Engineer: The target is a DUF4288 domain-containing protein from Rhodospirillales: MTEFEVAVYNADVRACVADQRRHRDLSDDWADIHYIEIEADSEAQALDKAQRRYPDRRGYVIEAVTEVRAD
The starting nanobody, numbered sequentially like the target: QVQLQESGGGLVQAGGSLRLSCAASGRDPSIKAMGWFRQAPGKEREFVAAIFRKSGRTYDADSVKGRFAISRDNAKNTVYLQMNSLKPEDTAVYYCAALPYISKGSGSEENAYWGQGTQVTVSS

The two are predicted to dock like this:
Amino acid sequence: MTEFEVAVYNADVRACVADQRRHRDLSDDWADIHYIEIEADSEAQALDKAQRRYPDRRGYVIEAVTEVRAD
Amino acid sequence: QVQLQESGGGLVQAGGSLRLSCAASGRDPSIKAMGWFRQAPGKEREFVAAIFRKSGRTYDADSVKGRFAISRDNAKNTVYLQMNSLKPEDTAVYYCAALPYISKGSGSEENAYWGQGTQVTVSS
Repeated sequence: MTEFEVAVYNADVRACVADQRRHRDLSDDWADIHYIEIEADSEAQALDKAQRRYPDRRGYVIEAVTEVRAD
Repeated sequence: QVQLQESGGGLVQAGGSLRLSCAASGRDPSIKAMGWFRQAPGKEREFVAAIFRKSGRTYDADSVKGRFAISRDNAKNTVYLQMNSLKPEDTAVYYCAALPYISKGSGSEENAYWGQGTQVTVSS
């Protein structure tokens, strides 16, 4: 398995922040990119794992999935 | 459960350097990164730098880029913040954090562990 960096934010939170409102469930921080490391066998598997944790129906947007090397 | 112990803060003149250390003990499998946040009097806590434990990939706030460097020693379960070219605006309480992910926001709303903080004061 390999480590993947997933860049994710919440578009519903971003809209709330733009309107000077609070999102019902999530902090304003979710308007900013969150970097998640996910161990997976492939980019497709990493994306699938990320979508389970951060589903698009709940407003999450996965902007990028990038393979990373451990140093 | 994770416990964090910061050290290395103090008083320094502008242009000087300090190195902060944060030793982690305990375990929580959801914790993937460690980092530093700071809070100046009358201001909100802000992101400074973070590093993923496994990959070693680092992230820095724009305000400290080129001046501060985060590093790790996984054998000692410790992260370091090397702070160079310090300015009076760097004066703050610096908090170590153990994190499930890295975000450059205010950083504290979900599933983080925090140290007690260490004071850094930069005089002009």

Analyst: All structures and binding effects here are computed, and none is measured.

Engineer: What does Y59E+Y101M+S106R do?

Analyst: Predicted binding is weaker, with no reliable pose. In the starting binder, Y59 in CDR2 hydrogen-bonds to target E5 and rests on Y35. In CDR3, Y101 lies against target W30, H34 and I36, while S106 hydrogen-bonds to target D29. Glutamate near target E5 could be repelled, but no change is isolated.

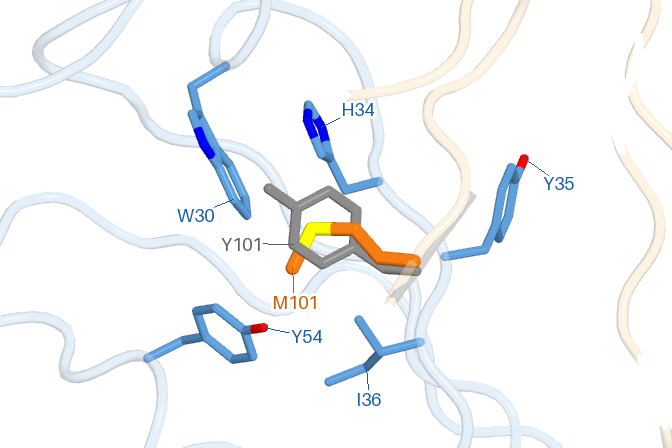
Y101M near target W30, H34 and I36, with the old side chain gray, the new one orange and target residues blue. These views use one predicted model apiece and draw its polar contacts as dashes; the text follows the consensus of the predictions, so the two can differ.

Engineer: And Y101K+I102M+G107M, all in CDR3?

Analyst: The modelled interaction gets much weaker, and the placement is uncertain. Originally, binder I102 makes a backbone-to-backbone hydrogen bond with target Y35, and binder G107 grazes target D29. Lysine may suit the largely nonpolar patch around 101 poorly, though any of these changes could be responsible.

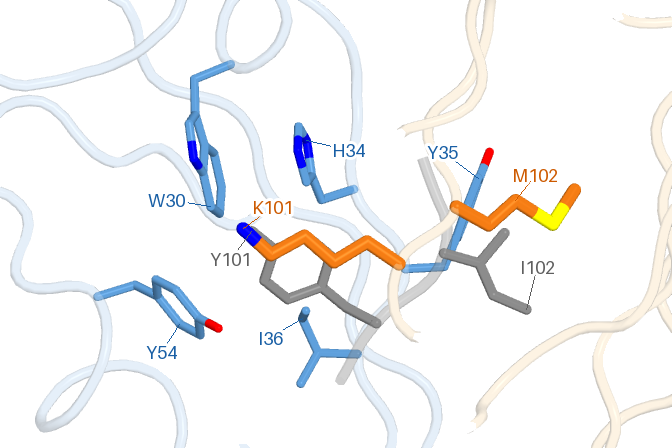
Y101K and I102M beside target W30, H34, Y35 and I36.

Engineer: What about F52K in CDR2?

Analyst: Predicted binding is weaker. Binder F52 sits against Y35, I36 and E37 on a target strand, whereas the lysine variant has no dependable pose. A flexible, charged chain probably cannot replace the ring's broad face, even with a glutamate nearby.

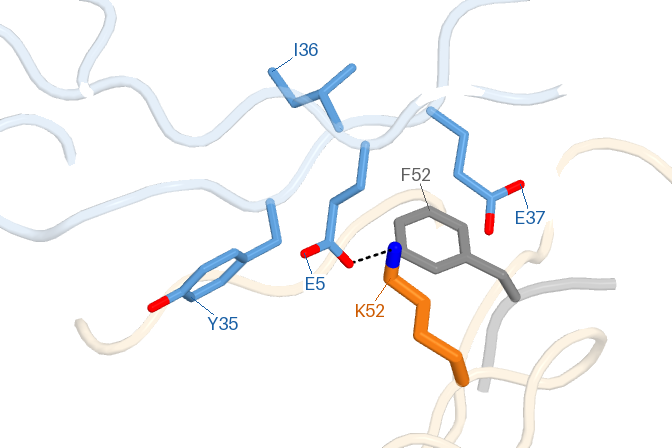
F52K with target E5, Y35, I36 and E37.

Engineer: How does Y101T fare?

Analyst: It makes the modelled interaction stronger and becomes the running best. Threonine gives up the tyrosine's contact with target W30, but stays against H34 and I36 and adds a hydrogen bond to H34. A short side chain with both a methyl and a hydroxyl seems to suit this spot.

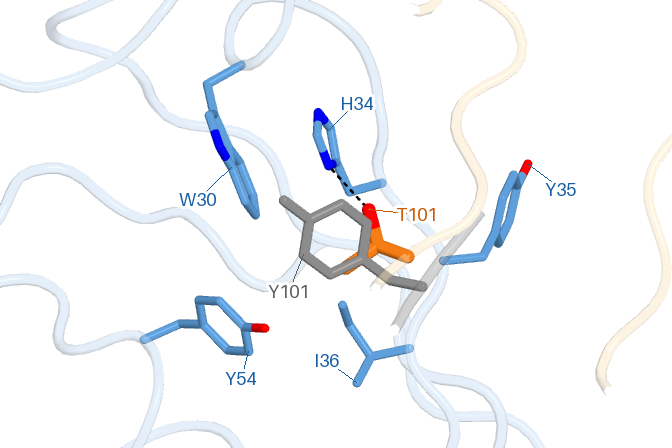
Y101T beside target W30, H34 and I36.

Engineer: With T101 in place, what does R57S do?

Analyst: Predicted binding gets weaker. Arginine, in CDR2, forms a salt bridge with target E5 and leans on E5 and V68. Serine keeps only a hydrogen bond to E5, suggesting that charge and reach both help.

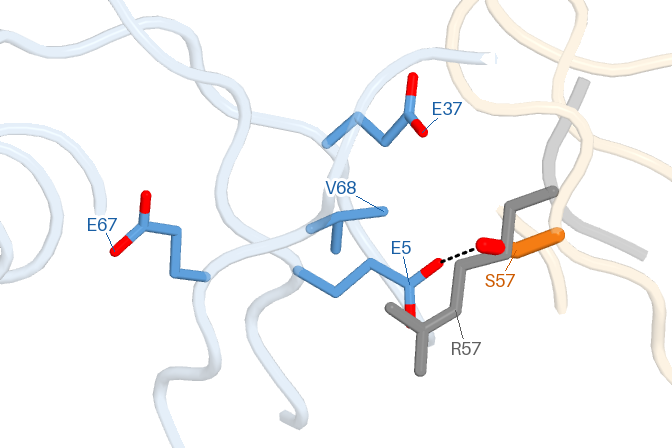
R57S near target E5 and V68.

Engineer: And Y59L+S106Q+S108N?

Analyst: The modelled interaction is far weaker. Leucine still touches target Y35 but loses the tyrosine's hydrogen bond and packing with E5. Binder 106, already marginal, only brushes target D29 as glutamine. Binder 108 goes from skimming target S27 and D29 to a backbone hydrogen bond with D29. Losing the E5 contact is a plausible cause, though not an isolated one.

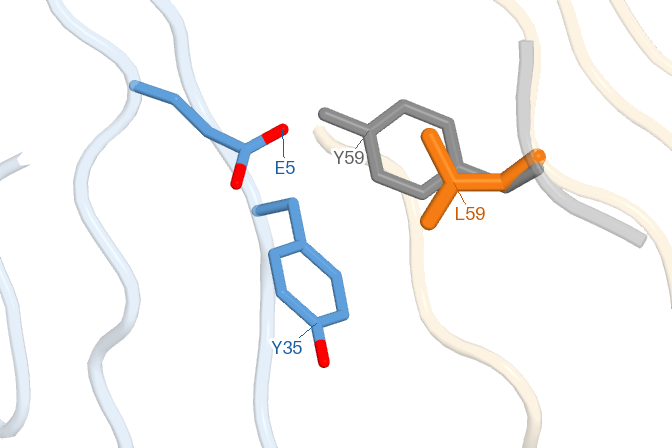
Y59L with target E5 and Y35.

Engineer: What happens with F52R?

Analyst: Predicted binding becomes much weaker. The phenyl ring's fit against target Y35, I36 and E37 gives way to an uncertain pose. As with lysine, positive charge appears to be no substitute for that packing.

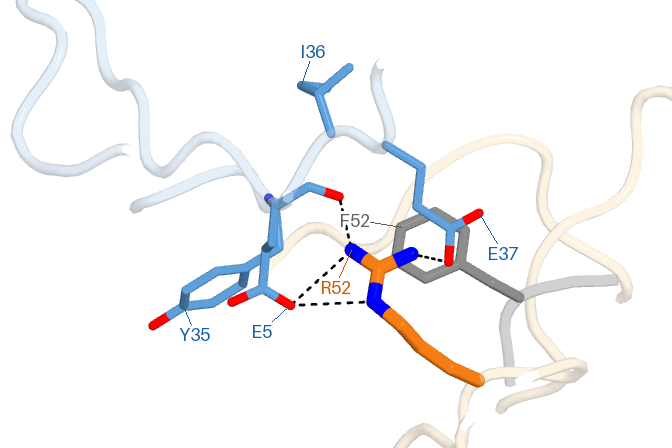
F52R near target E5, Y35, I36 and E37.

Engineer: And F52N+S55H+T101Y?

Analyst: This gives a much weaker modelled interaction, without a trustworthy pose. It removes the ring at binder 52, the S55 hydroxyl that bonds to target E37, and the T101 hydroxyl that bonds to target H34. Tyrosine at 101 is already known to be less favored, but each change's share is unclear.

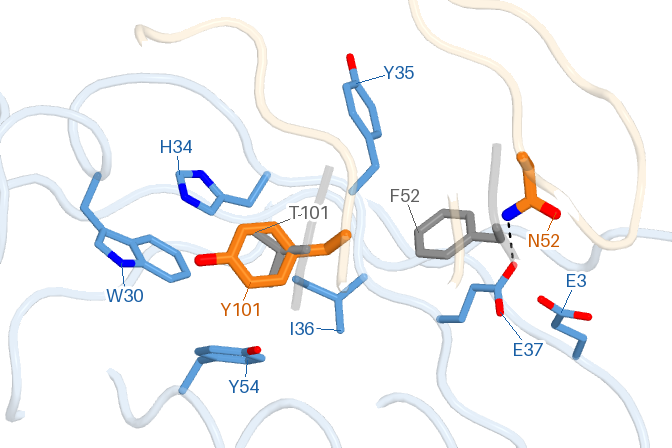
T101Y and F52N among target W30, H34, Y35, I36 and E37.

Engineer: What does F52I give?

Analyst: Far weaker predicted binding, and no settled pose. Isoleucine is hydrophobic, but branched rather than flat. Covering target Y35, I36 and E37 apparently depends on shape as well as greasiness.

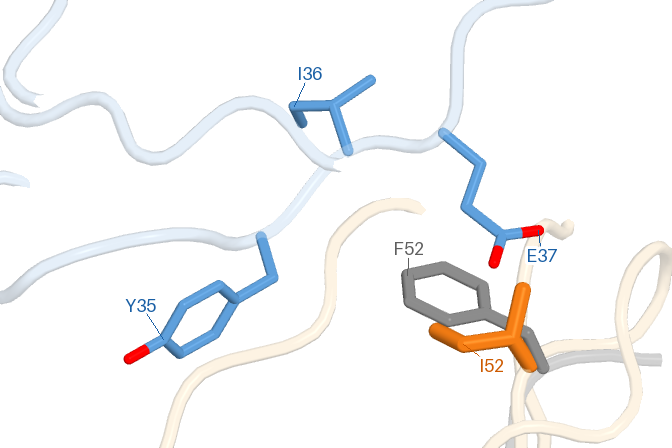
F52I laid onto the earlier design's pose, with target Y35, I36 and E37.

Engineer: How about F52Y+Y59Q+S103L?

Analyst: The modelled interaction weakens sharply, and the new contacts cannot be read reliably. In the running best, S103 hydrogen-bonds to the backbone of target I33 and rests on H34. Leucine cannot make that side-chain bond, glutamine removes the ring beside target E5 and Y35, and position 52 gains a hydroxyl. Any of them could contribute.

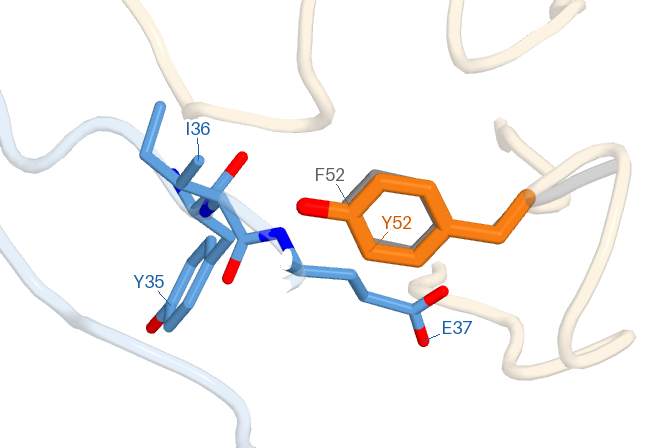
F52Y laid onto the earlier design's pose, beside target Y35, I36 and E37.

Engineer: And F52Y alone?

Analyst: Predicted binding is weaker, though less drastically than with the combination. Tyrosine still lies against target Y35 and E37 and gains a hydrogen bond to the Y35 backbone, but loses I36. The new bond seems not to repay the lost nonpolar contact.

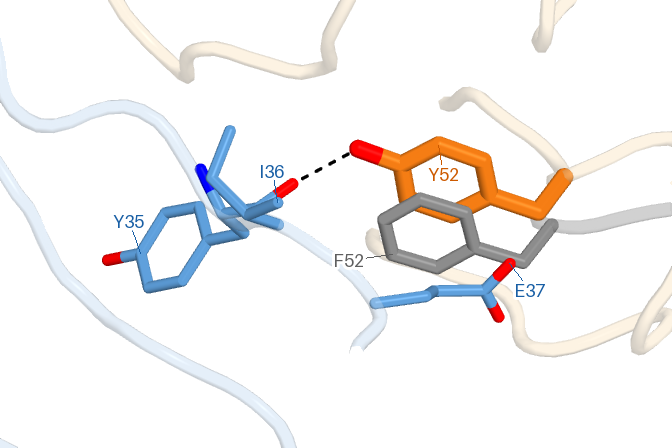
F52Y against target Y35, I36 and E37.

Engineer: What about F52G?

Analyst: The modelled interaction gets far weaker, and no convincing pose emerges. Glycine leaves no side chain to cover target Y35, I36 and E37, and may also loosen the binder's loop.

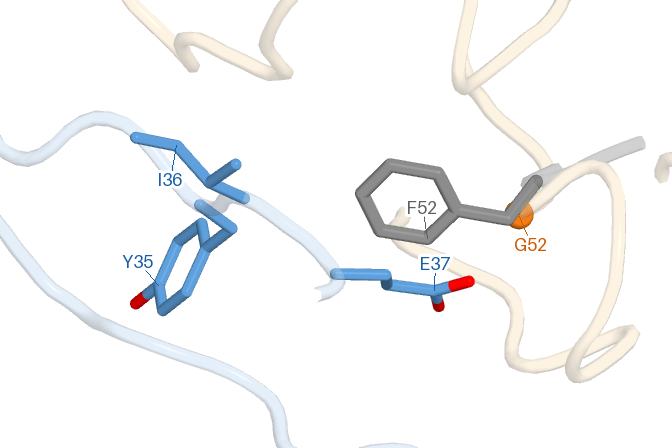
F52G with target Y35, I36 and E37.

Engineer: And F52S?

Analyst: Predicted binding is much weaker here too. Serine hydrogen-bonds to target E37, but the ring's packing along that strand is gone. A small polar contact appears to be a poor trade for it.

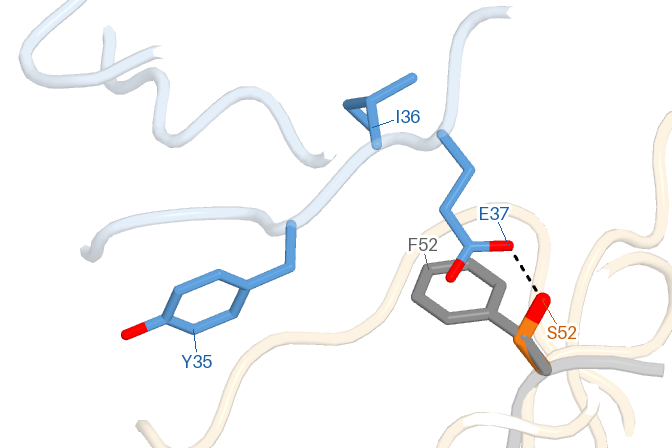
F52S next to target Y35, I36 and E37.

Engineer: What does S106G do in CDR3?

Analyst: It weakens the modelled interaction. Serine only skims target D29 and D32, and glycine still skims D29, so the contacts explain little. Extra loop flexibility is one possibility.

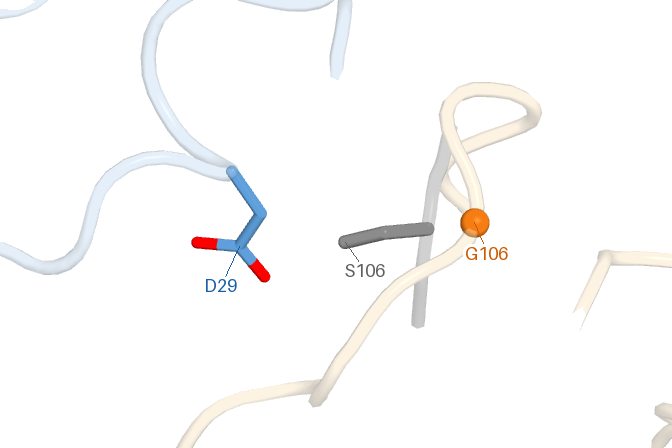
S106G near target D29.

Engineer: And K54S+I102N+K104R?

Analyst: Predicted binding turns far weaker, with the pose unresolved. Binder K54, in CDR2, forms salt bridges with target E3 and E39, which serine cannot do. Binder I102 pairs with target Y35 through the backbone, and binder K104 hardly reaches target I33. The lost charge is a reasonable suspect, but is not tested separately.

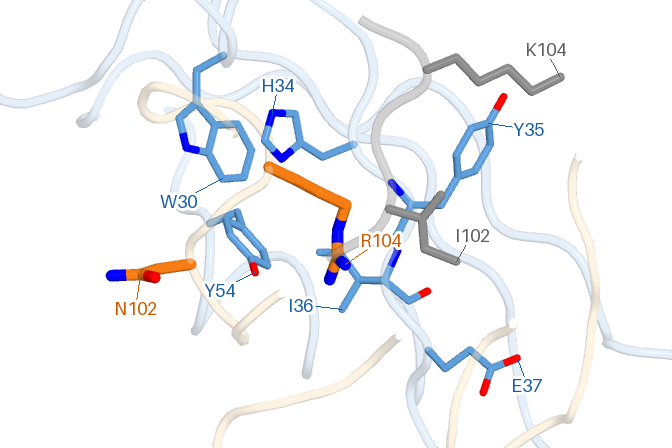
I102N and K104R laid onto the earlier design's pose, near target W30, H34, Y35 and I36.

Engineer: How does E109R turn out?

Analyst: Predicted binding is stronger, so this change joins T101 in the running best. Both glutamate and arginine make only glancing contact with target D29, and no salt bridge appears. Swapping a negative charge for a positive one near that aspartate probably improves the electrostatics.

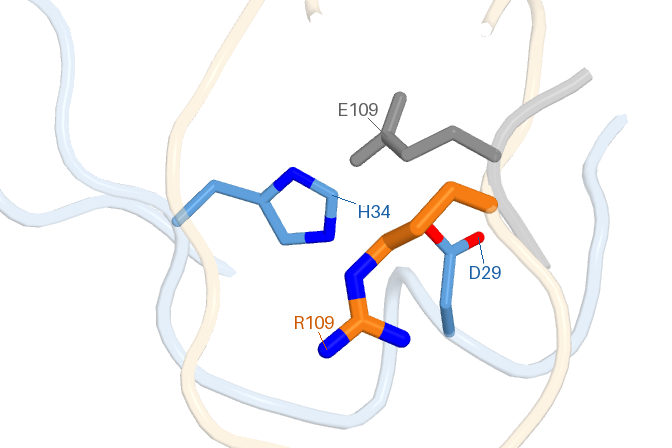
E109R with target D29 and H34.

Engineer: On that background, what about G105A+S106R+E110H?

Analyst: The modelled interaction gets stronger, and the whole set is kept. Binder 105 goes from grazing target D32 to nestling against D29 and D32. Position 106 has no persistent contact before or after. Binder E110 rests on target S27 and hydrogen-bonds to W30, while histidine just brushes S27. The added methyl or a more positive loop beside the target's aspartates may outweigh that loss, but no single change can take the credit.

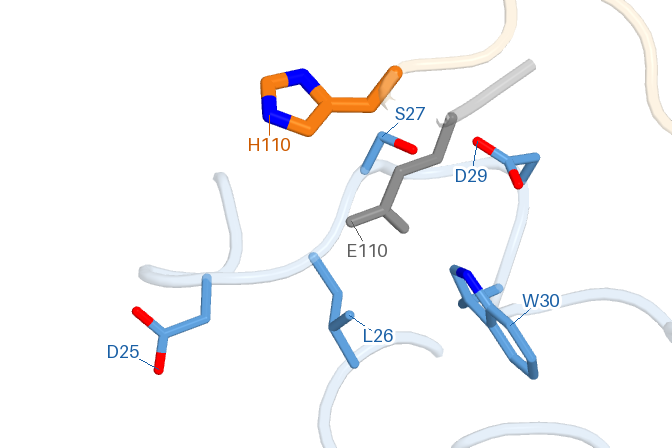
E110H near target S27, D29 and W30.

Engineer: Which design is best overall?

Analyst: The one carrying Y101T+G105A+S106R+E109R+E110H. Its predicted binding is much stronger than the starting design's, and its modelled interface is confident. In this complex, binder T101 also touches target W30, and binder R109 rests on target D29.

Its sequence is: QVQLQESGGGLVQAGGSLRLSCAASGRDPSIKAMGWFRQAPGKEREFVAAIFRKSGRTYDADSVKGRFAISRDNAKNTVYLQMNSLKPEDTAVYYCAALPTISKARGSRHNAYWGQGTQVTVSS

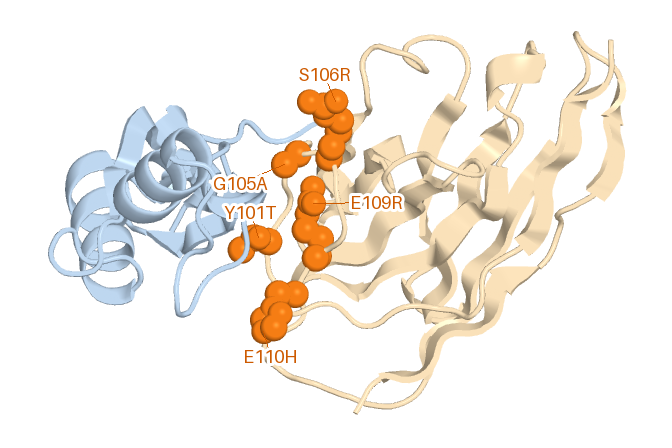
The final complex, with the target pale blue, the binder pale orange and side chains that differ from the start as orange spheres.

Engineer: So what does this target want from a binder?

Analyst: The predictions favor nonpolar packing along the target's H34 to E37 strand, with positive charge facing the surrounding acidic residues. In CDR2, they favor phenylalanine at 52 over every replacement tried, and arginine at 57 to pair with target E5. Binder K54 bridges to target E3 and E39, S55 bonds to target E37, and Y59 meets target E5 and Y35, although these positions are changed only in combinations.

In CDR3, they favor a compact threonine at 101, bonding to target H34 and touching I36. The best model also keeps the backbone bond from binder 102 to target Y35, and a serine at 103 for the backbone of target I33. Near target D29, arginine is preferred to glutamate at 109, while A105, R106 and H110 are supported only as a group.

The predictions argue against trading the F52 ring for charged, small or branched side chains, or even adding a hydroxyl to it. They also disfavor serine at binder 57 and glycine at binder 106. A new hydrogen bond is not enough to expect stronger binding when it comes at the cost of important packing.